The target is a transcriptional regulator from Pseudomonas, possibly just one domain of it.

Target sequence: MSMAMTSQQQVEYLIGQVNALVGQIKLAKNSKGELGRIQAAEQLGHLRGYLTSLEHGGLILQQDGGRLHAALDRYAHFLKGHA

Starting antibody Fv, with heavy (HC) and light (LC) chains each numbered sequentially: VH: QVQLQESGPGLVKPSETLSLTCTVSGGSISNNNDYWGWIRQPPGKGLEWIGSIDYTELSEYNPSLKSRVTISVDTSKNQFSLKMNSMTAADTAVYYCARLRIRKNPYSPGYYISYFDYWGQGTLVTVSS VL: QSALTQPPSVSGAPGQRVAISCTGSSANFGGFAIFHWYQQLPRTAPKLLIYGNNKRPSGVPDRFSGSQSGTSASLVITGLQPEDEADYFCQSGVGYIPPLVFGTGTKVTVL

This is the structural model for those sequences.
Amino acid sequence: MSMAMTSQQQVEYLIGQVNALVGQIKLAKNSKGELGRIQAAEQLGHLRGYLTSLEHGGLILQQDGGRLHAALDRYAHFLKGHA
Amino acid sequence: QVQLQESGPGLVKPSETLSLTCTVSGGSISNNNDYWGWIRQPPGKGLEWIGSIDYTELSEYNPSLKSRVTISVDTSKNQFSLKMNSMTAADTAVYYCARLRIRKNPYSPGYYISYFDYWGQGTLVTVSS
Amino acid sequence: QSALTQPPSVSGAPGQRVAISCTGSSANFGGFAIFHWYQQLPRTAPKLLIYGNNKRPSGVPDRFSGSQSGTSASLVITGLQPEDEADYFCQSGVGYIPPLVFGTGTKVTVL
């Protein structure tokens, strides 16, 4: 990945990855595979870190960050509901 | 072709619970890429998204309604349902069910798009004492 | 949730061009939003007209077009016809992440 990403490109990347995570979580629950659940949980943690970095850098609006945190928290609870 | 049809009572007393069902035909509700949504429209007013659910029971709700709304899915009947507690006159509206498509946008690769492509005909729910 | 802002009404004579604006930041991220449009004929359910800012579903005439700039969108109807008299609603939505927000609606009158 080039170090030339703008703040808008970084936010777009995060949004795309959060949406893609939903697909990973649904597949992990359907397959009942432990590996799939572990991979989804690792990706969820990665995206929380990415979001926090954007927030600390002032690269994402506070309201947008809050929406993404709420979404990630909902997906975390959904994933755990089959554990 | 996918078709959606709302069913349920047209009259609800204040403080009671609304219960609506949407029956899907011409396609399966058990589809990884589709969500199933409820939208309402008060007479002479605009559209308000209530919430959406998929066949795995992953749901999203309008925050303003979340405390009194439950959406559920019954894959064996190819149906999804809406329950809304504590109805008031302000909840009088036409209630629509609709299919929510969520797709990756090929021209803005950080974004997915979400839109309602098939709608039921709507059912009027009146809240009256 | 605040609705997206649309003008309450627009009008035009047959054959003319009308444009409907849709503005608001409540459903966007970082000043960018993706908009969809619905046509609601009198006493009918809404029908998808434009999705992904500017894409037409099969069966929608090419006289309907959409565009987006920042947190604003526009629906343009060229060659206005009597059957275009309807309410038009914009909607924003970015995948699975709420909120899904509709516009306030615009009544198009054909003179």

Every structure and binding outcome here is a computational prediction, not a measurement.

Step 1 makes two substitutions, HC D54N and HC G110R. HC Asp54 forms a salt bridge with target Lys26, and HC Gly110 shares a backbone hydrogen bond with target Gly16. The variant ranks far lower than the starting design, which remains the reference, our best design so far. No reliable pose emerges, so neutralizing the salt bridge and crowding the helix with arginine are only possible explanations.

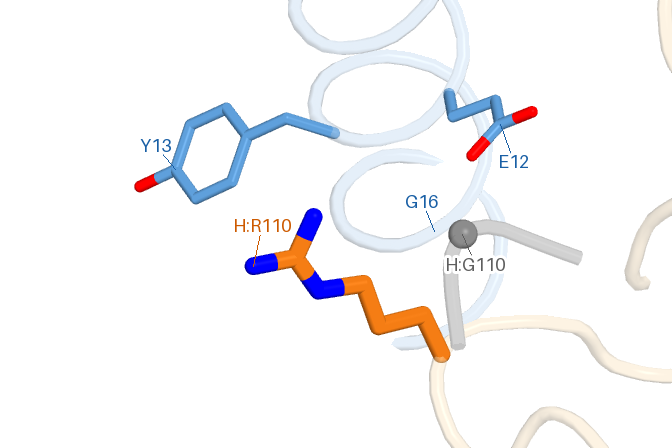
HC G110R overlaid on the earlier pose near target Glu12, Tyr13 and Gly16, with the old residue gray, the new one orange and the target blue. The close-ups each come from a single predicted structure, whose polar contacts are dashed; the text follows the consensus of the predictions, so the two can differ.

Step 2 pairs HC G110Y, at that same glycine, with LC F35V, whose phenylalanine has no steady target contact. It ranks higher and becomes the reference. HC Tyr110 keeps the backbone bond and lies against target Glu12 and Tyr13, while LC Val35 makes no steady contact. The added aromatic packing plausibly outweighs some hydrogen bonds lost elsewhere, though either substitution could contribute.

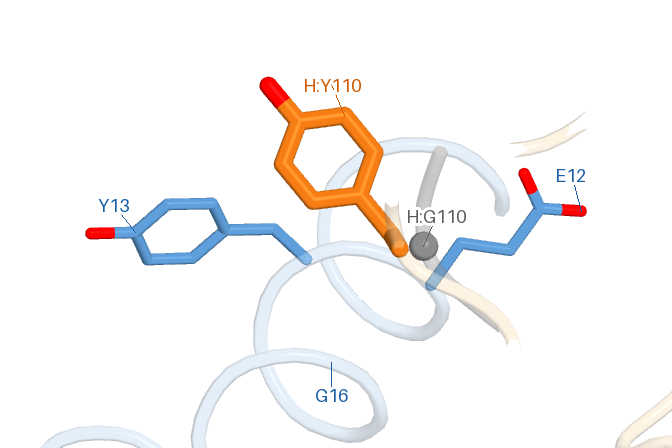
HC G110Y beside target Glu12, Tyr13 and Gly16.

In step 3, HC E60D shortens a glutamate that salt-bridges target Arg74, and HC Y112E replaces a tyrosine resting on target Asn19. The ranking is essentially unchanged, and the reference stays. Both new side chains only graze their partners, and the contacts do not explain why this costs so little.

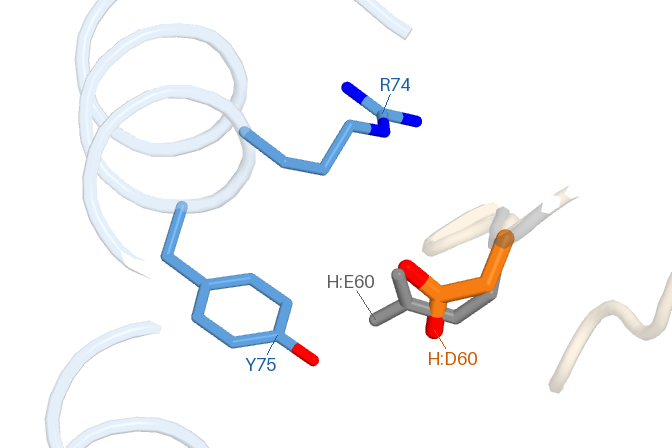
HC E60D with target Arg74 and Tyr75.

Step 4 combines HC Y112E with HC Y115F and LC F32L. Of the old residues, only HC Tyr112 has a steady partner, target Asn19. The result is a predicted loss. LC Leu32 reaches target Glu12, but HC Glu112 hardly meets Asn19, and LC Ser26 and Ala27 lose their backbone bonds to target Arg67. Those losses may outweigh the new packing.

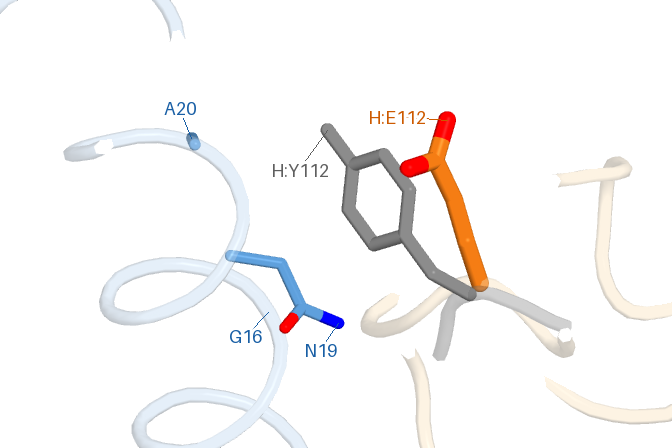
HC Y112E near target Gly16, Asn19 and Ala20.

Step 5 tries HC T56G, LC G30H and LC Y96L. HC Thr56 contacts target Lys29, LC Gly30 brushes target Gln8, and LC Tyr96 covers target Asn19 and Val22. This design ranks far lower. LC His30 gains contacts, but HC Gly56 nearly lets go of Lys29, and LC Leu96 loses both packing and a backbone bond to Asn19. Trimming side chains at separate sites probably costs more than the histidine returns.

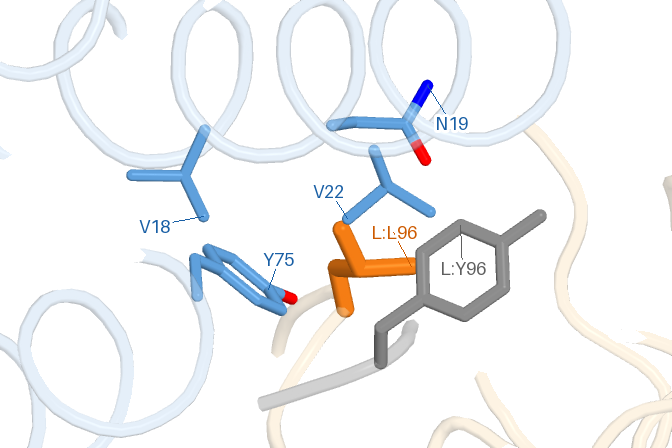
LC Y96L among target Val18, Asn19, Val22 and Tyr75.

Step 6 brings HC S59T, at a serine that skims target Arg74, and LC F32L, at a phenylalanine with no steady partner. A predicted gain follows, and both join the reference. HC Thr59 still only skims Arg74, and LC Leu32 has no steady contact this time, so the contacts leave the gain unexplained.

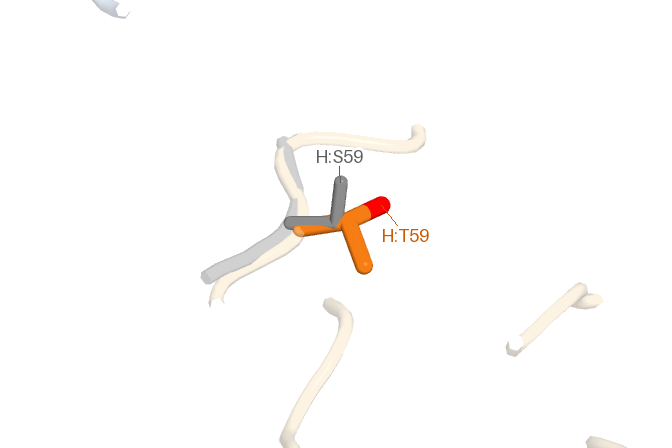
Close-up of HC S59T.

Step 7 introduces HC L58I and LC Y96R. HC Leu58 sits against target Tyr75 and Phe78, and LC Tyr96 against target Asn19 and Val22. The predicted loss is large. HC Ile58 trades Tyr75 for target Ile25 and Lys29, while LC Arg96 stops packing against Asn19 and brings its positive charge close to target Lys26. Repulsion and a shifted hydrophobic fit may both matter.

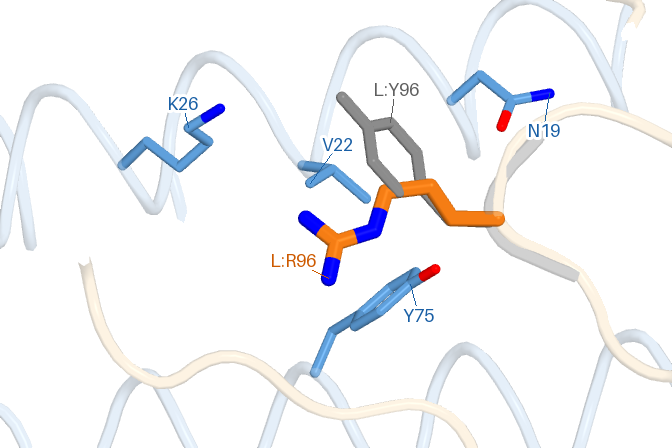
LC Y96R with target Asn19, Val22, Lys26 and Tyr75.

In step 8, HC N32D alters an asparagine whose backbone bonds to target Lys26, and HC Y112E removes the ring lying on target Gly16 and Asn19. The pair ranks lower. HC Asp32 makes only faint contact with Lys26, as does HC Glu112 with Asn19. Putting an acid near a lysine apparently does little without the geometry for a salt bridge.

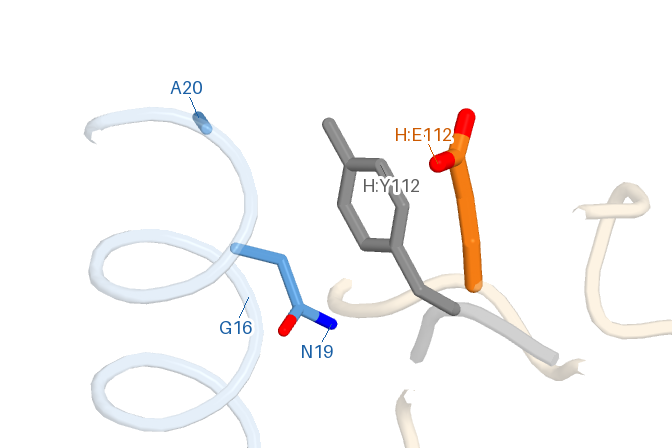
HC Y112E alongside target Gly16, Asn19 and Ala20.

Step 9 makes HC T59I, LC F29L and LC G30D. LC Phe29 nestles among target Ile15, Asp64, Arg67 and Leu68, while HC Thr59 and LC Gly30 lightly touch target Arg74 and Gln8, respectively. It ranks below the reference. LC Leu29 keeps those packing partners and LC Asp30 salt-bridges Arg67, but LC Ser26 and Ala27 lose their bonds to that arginine. The loop seems to rearrange at a net cost.

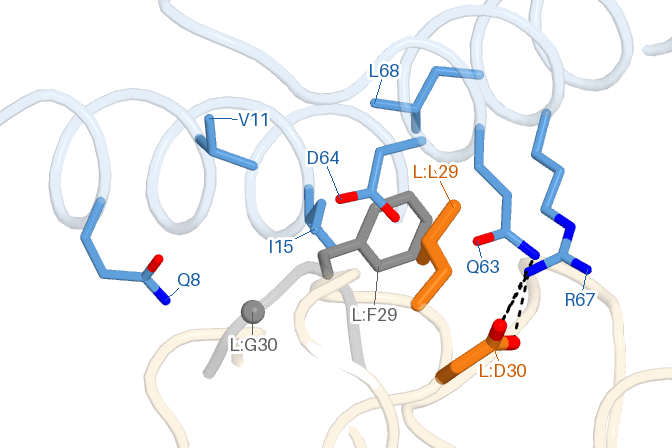
LC F29L and G30D near target Gln8, Ile15, Asp64, Arg67 and Leu68.

Step 10 couples HC Y112R, at the tyrosine over target Gly16 and Asn19, with LC G31F, at a glycine just reaching target Gln8 and Glu12. The outcome is a large predicted loss. HC Arg112 scarcely engages Asn19, LC Phe31 leans on target Val11, and LC Ser26 and Ala27 again release target Arg67. Bulk in place of glycine may disturb that loop, compounding the loss of the tyrosine.

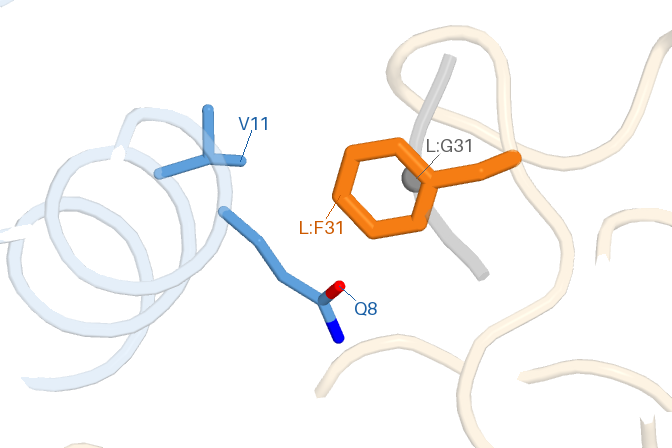
LC G31F near target Gln8 and Val11, with the earlier binder overlaid on the new pose.

Step 11 tests HC N31S, HC Y110G and LC P98L. HC Asn31 has no steady contact, HC Tyr110 covers target Glu12 and Tyr13, and LC Pro98 touches target Arg74 while its backbone bonds to target Arg67. The variant ranks lower. HC Gly110 retains only its backbone bond, and LC Leu98 barely reaches either arginine. This fits a useful role for the tyrosine ring without isolating it.

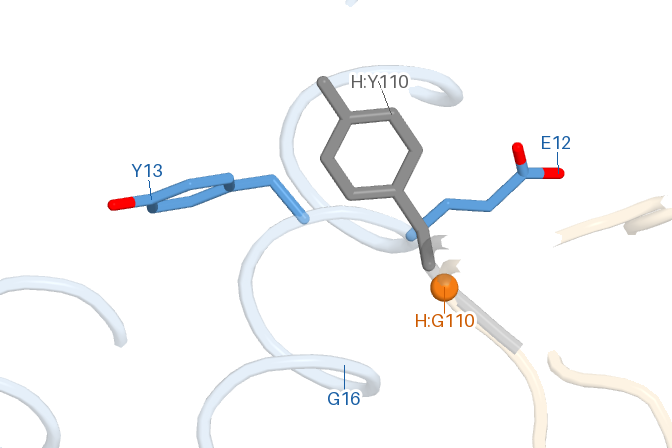
HC Y110G beside target Glu12, Tyr13 and Gly16.

Step 12 applies HC Y55H and LC I97P. HC Tyr55 grazes target Asn30, whereas LC Ile97 fits among target Ile15, Val18, Asn19 and Leu68. The design ranks much lower. HC His55 has no steady contact, and LC Pro97 packs only against target Ala71. Proline likely leaves the hydrophobic patch underfilled and may also distort the loop.

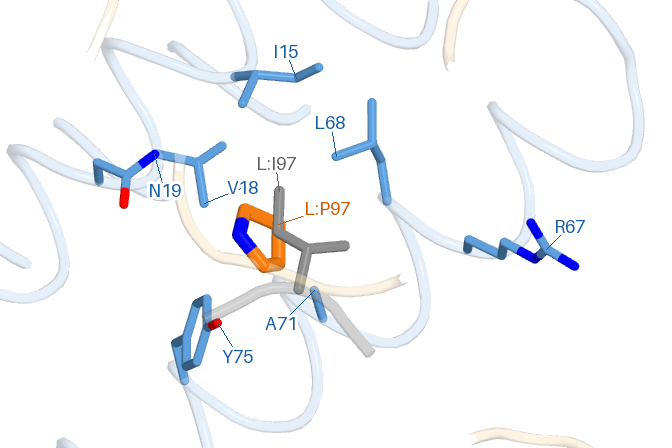
LC I97P among target Ile15, Val18, Asn19, Leu68 and Ala71.

Step 13 changes three tyrosines through HC Y111V, HC Y112F and LC Y96Q. On the target, the first touches Glu12, the second Gly16 and Asn19, and the third Asn19 and Val22. Together they give a predicted loss. HC Val111 holds Glu12 and HC Phe112 holds Asn19, but LC Gln96 gives up Asn19, and neighboring LC Ile97 loses some packing. Thinner coverage of this helix is a plausible cause.

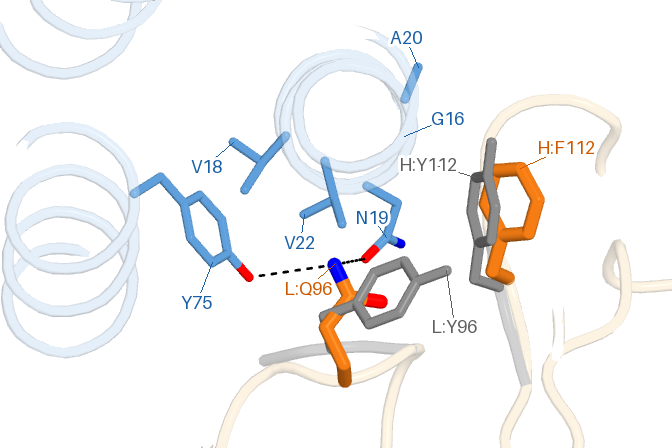
LC Y96Q and HC Y112F with target Gly16, Asn19, Val22 and Tyr75.

Step 14 puts LC Y96Q, at the ring on target Asn19 and Val22, together with LC G31F, at the glycine near target Gln8 and Glu12. This ranks far lower. LC Gln96 keeps its backbone bonds but not the packing against Asn19. LC Phe31 meets target Gln8 and Val11, while LC Phe29 loses target Ile15, suggesting that the new contacts displace more useful ones.

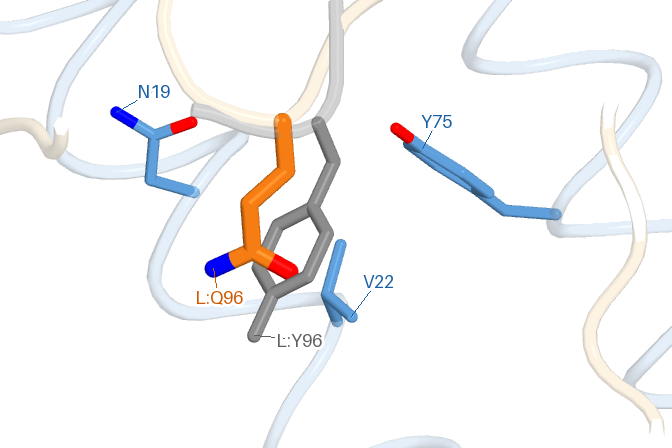
LC Y96Q near target Asn19, Val22 and Tyr75.

In step 15, LC G95L enlarges a glycine that brushes target Asn19, and LC I97R replaces the isoleucine lodged against target Ile15, Val18, Asn19 and Leu68. A large predicted loss results. The pose is too uncertain to read, but forcing charge and bulk into a mostly hydrophobic site would be expected to hurt.

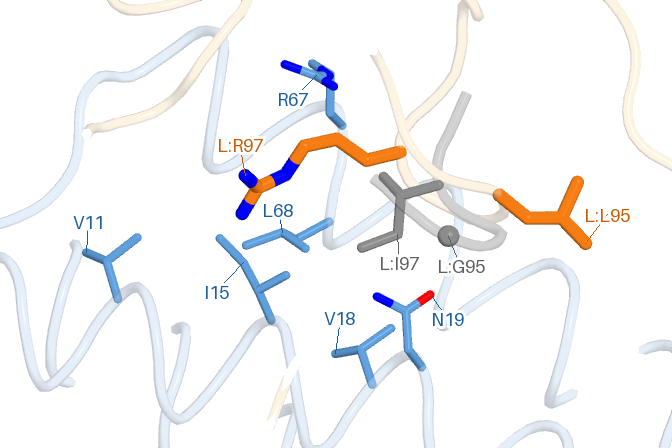
LC I97R and G95L overlaid on the earlier pose near target Ile15, Val18, Asn19 and Leu68.

Step 16 combines HC E60D, HC Y112E and LC P98G. HC Glu60 pairs with target Arg74, HC Tyr112 lies on target Gly16 and Asn19, and LC Pro98 contacts target Arg67 and Arg74. The combination ranks higher and becomes the reference. HC Asp60 keeps the salt bridge, HC Glu112 hydrogen-bonds to Asn19, and HC Thr59 gains a backbone bond to Arg74, though LC Gly98 only grazes Arg67. Glycine's flexibility may let the acids settle as they did not in step 3. The background has also changed since then, so it cannot take sole credit.

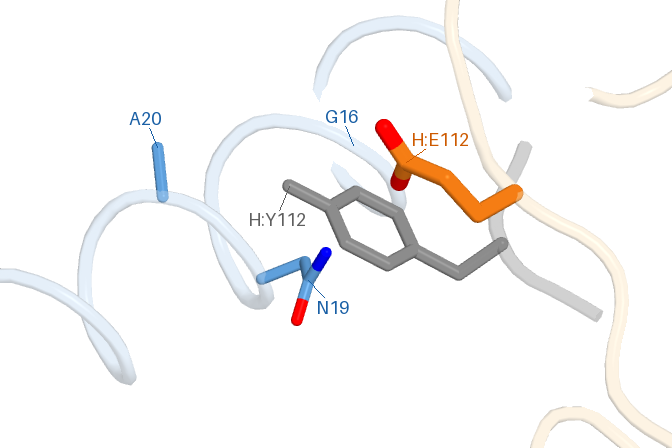
HC Y112E with target Gly16, Asn19 and Ala20.

Step 17 makes LC F29L and LC G31Y. LC Phe29 now touches target Val11, Ile15, Asp64, Arg67 and Leu68, and LC Gly31 skims target Gln8. The variant ranks far below the reference. LC Leu29 loses Val11 and Leu68, LC Tyr31 settles on Gln8 and Val11, and HC Tyr110 and Glu112 also shed contacts. The disturbance appears to spread across both chains.

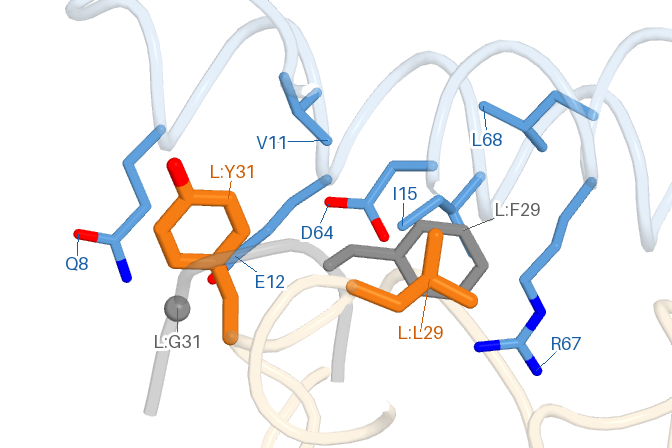
LC F29L and G31Y among target Gln8, Val11, Ile15, Asp64, Arg67 and Leu68.

Step 18 pairs HC Y55M, at the tyrosine grazing target Asn30, with LC G30A, at a glycine whose backbone bonds to target Asp64. It brings a large predicted loss. LC Ala30 keeps that bond and adds one to target Gln8, but HC Met55 has no steady partner, and HC Leu58 and Thr59 lose contacts with target Tyr75 and Arg74, respectively. HC Tyr55 may support its loop, although the alanine could also be responsible.

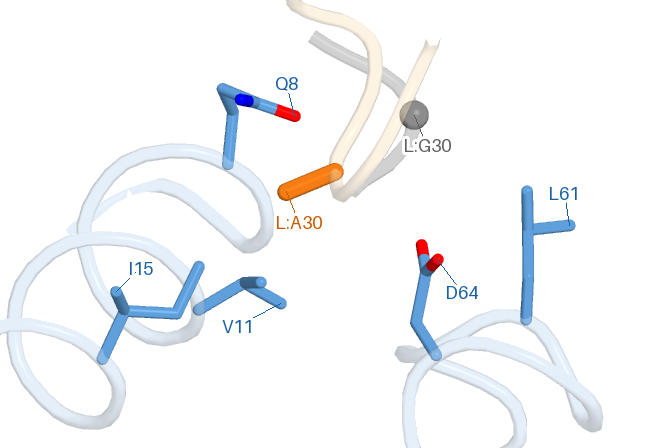
LC G30A near target Gln8, Val11, Ile15, Leu61 and Asp64.

The best design overall comes from step 16 and ranks far higher than the start, with a confidently predicted interface. It carries HC S59T, E60D, G110Y and Y112E, plus LC F32L, F35V and P98G.

Final sequence: VH: QVQLQESGPGLVKPSETLSLTCTVSGGSISNNNDYWGWIRQPPGKGLEWIGSIDYTELTDYNPSLKSRVTISVDTSKNQFSLKMNSMTAADTAVYYCARLRIRKNPYSPYYEISYFDYWGQGTLVTVSS VL: QSALTQPPSVSGAPGQRVAISCTGSSANFGGLAIVHWYQQLPRTAPKLLIYGNNKRPSGVPDRFSGSQSGTSASLVITGLQPEDEADYFCQSGVGYIGPLVFGTGTKVTVL

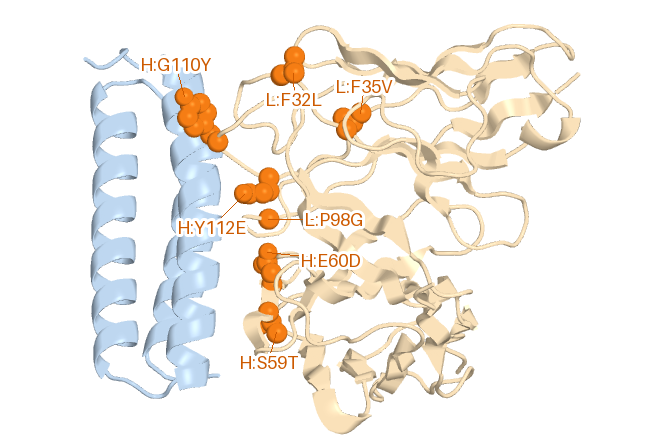
The final complex, with the target pale blue, the binder pale orange and side chains that differ from the start as orange spheres.

Since substitutions always come in groups here, the preference at any one position is an inference. The predictions favor a hydrophobic center, with aromatic LC Phe29 and Tyr96 and branched LC Ile97 together covering target Val11, Ile15, Val18, Asn19 and Leu68. On its flanks, they favor an aromatic ring at HC 110 against target Glu12 and Tyr13, and leucine at HC 58 against target Tyr75 and Phe78.

The target's basic residues are met by acids: HC Asp54 pairs with Lys26, HC Glu57 with Lys29 and HC Asp60 with Arg74. HC Glu112 can hydrogen-bond to target Asn19, but it features in a predicted gain only alongside HC Asp60 and LC Gly98.

The predictions disfavor designs that replace LC Phe29, Tyr96 or Ile97, enlarge LC Gly30 or Gly31, swap out HC Tyr55, or add arginine to the contact loops. They also tend to favor keeping the backbone bond from LC Ser26 to target Arg67, since new contacts nearby do not appear to make up for unsettling that loop.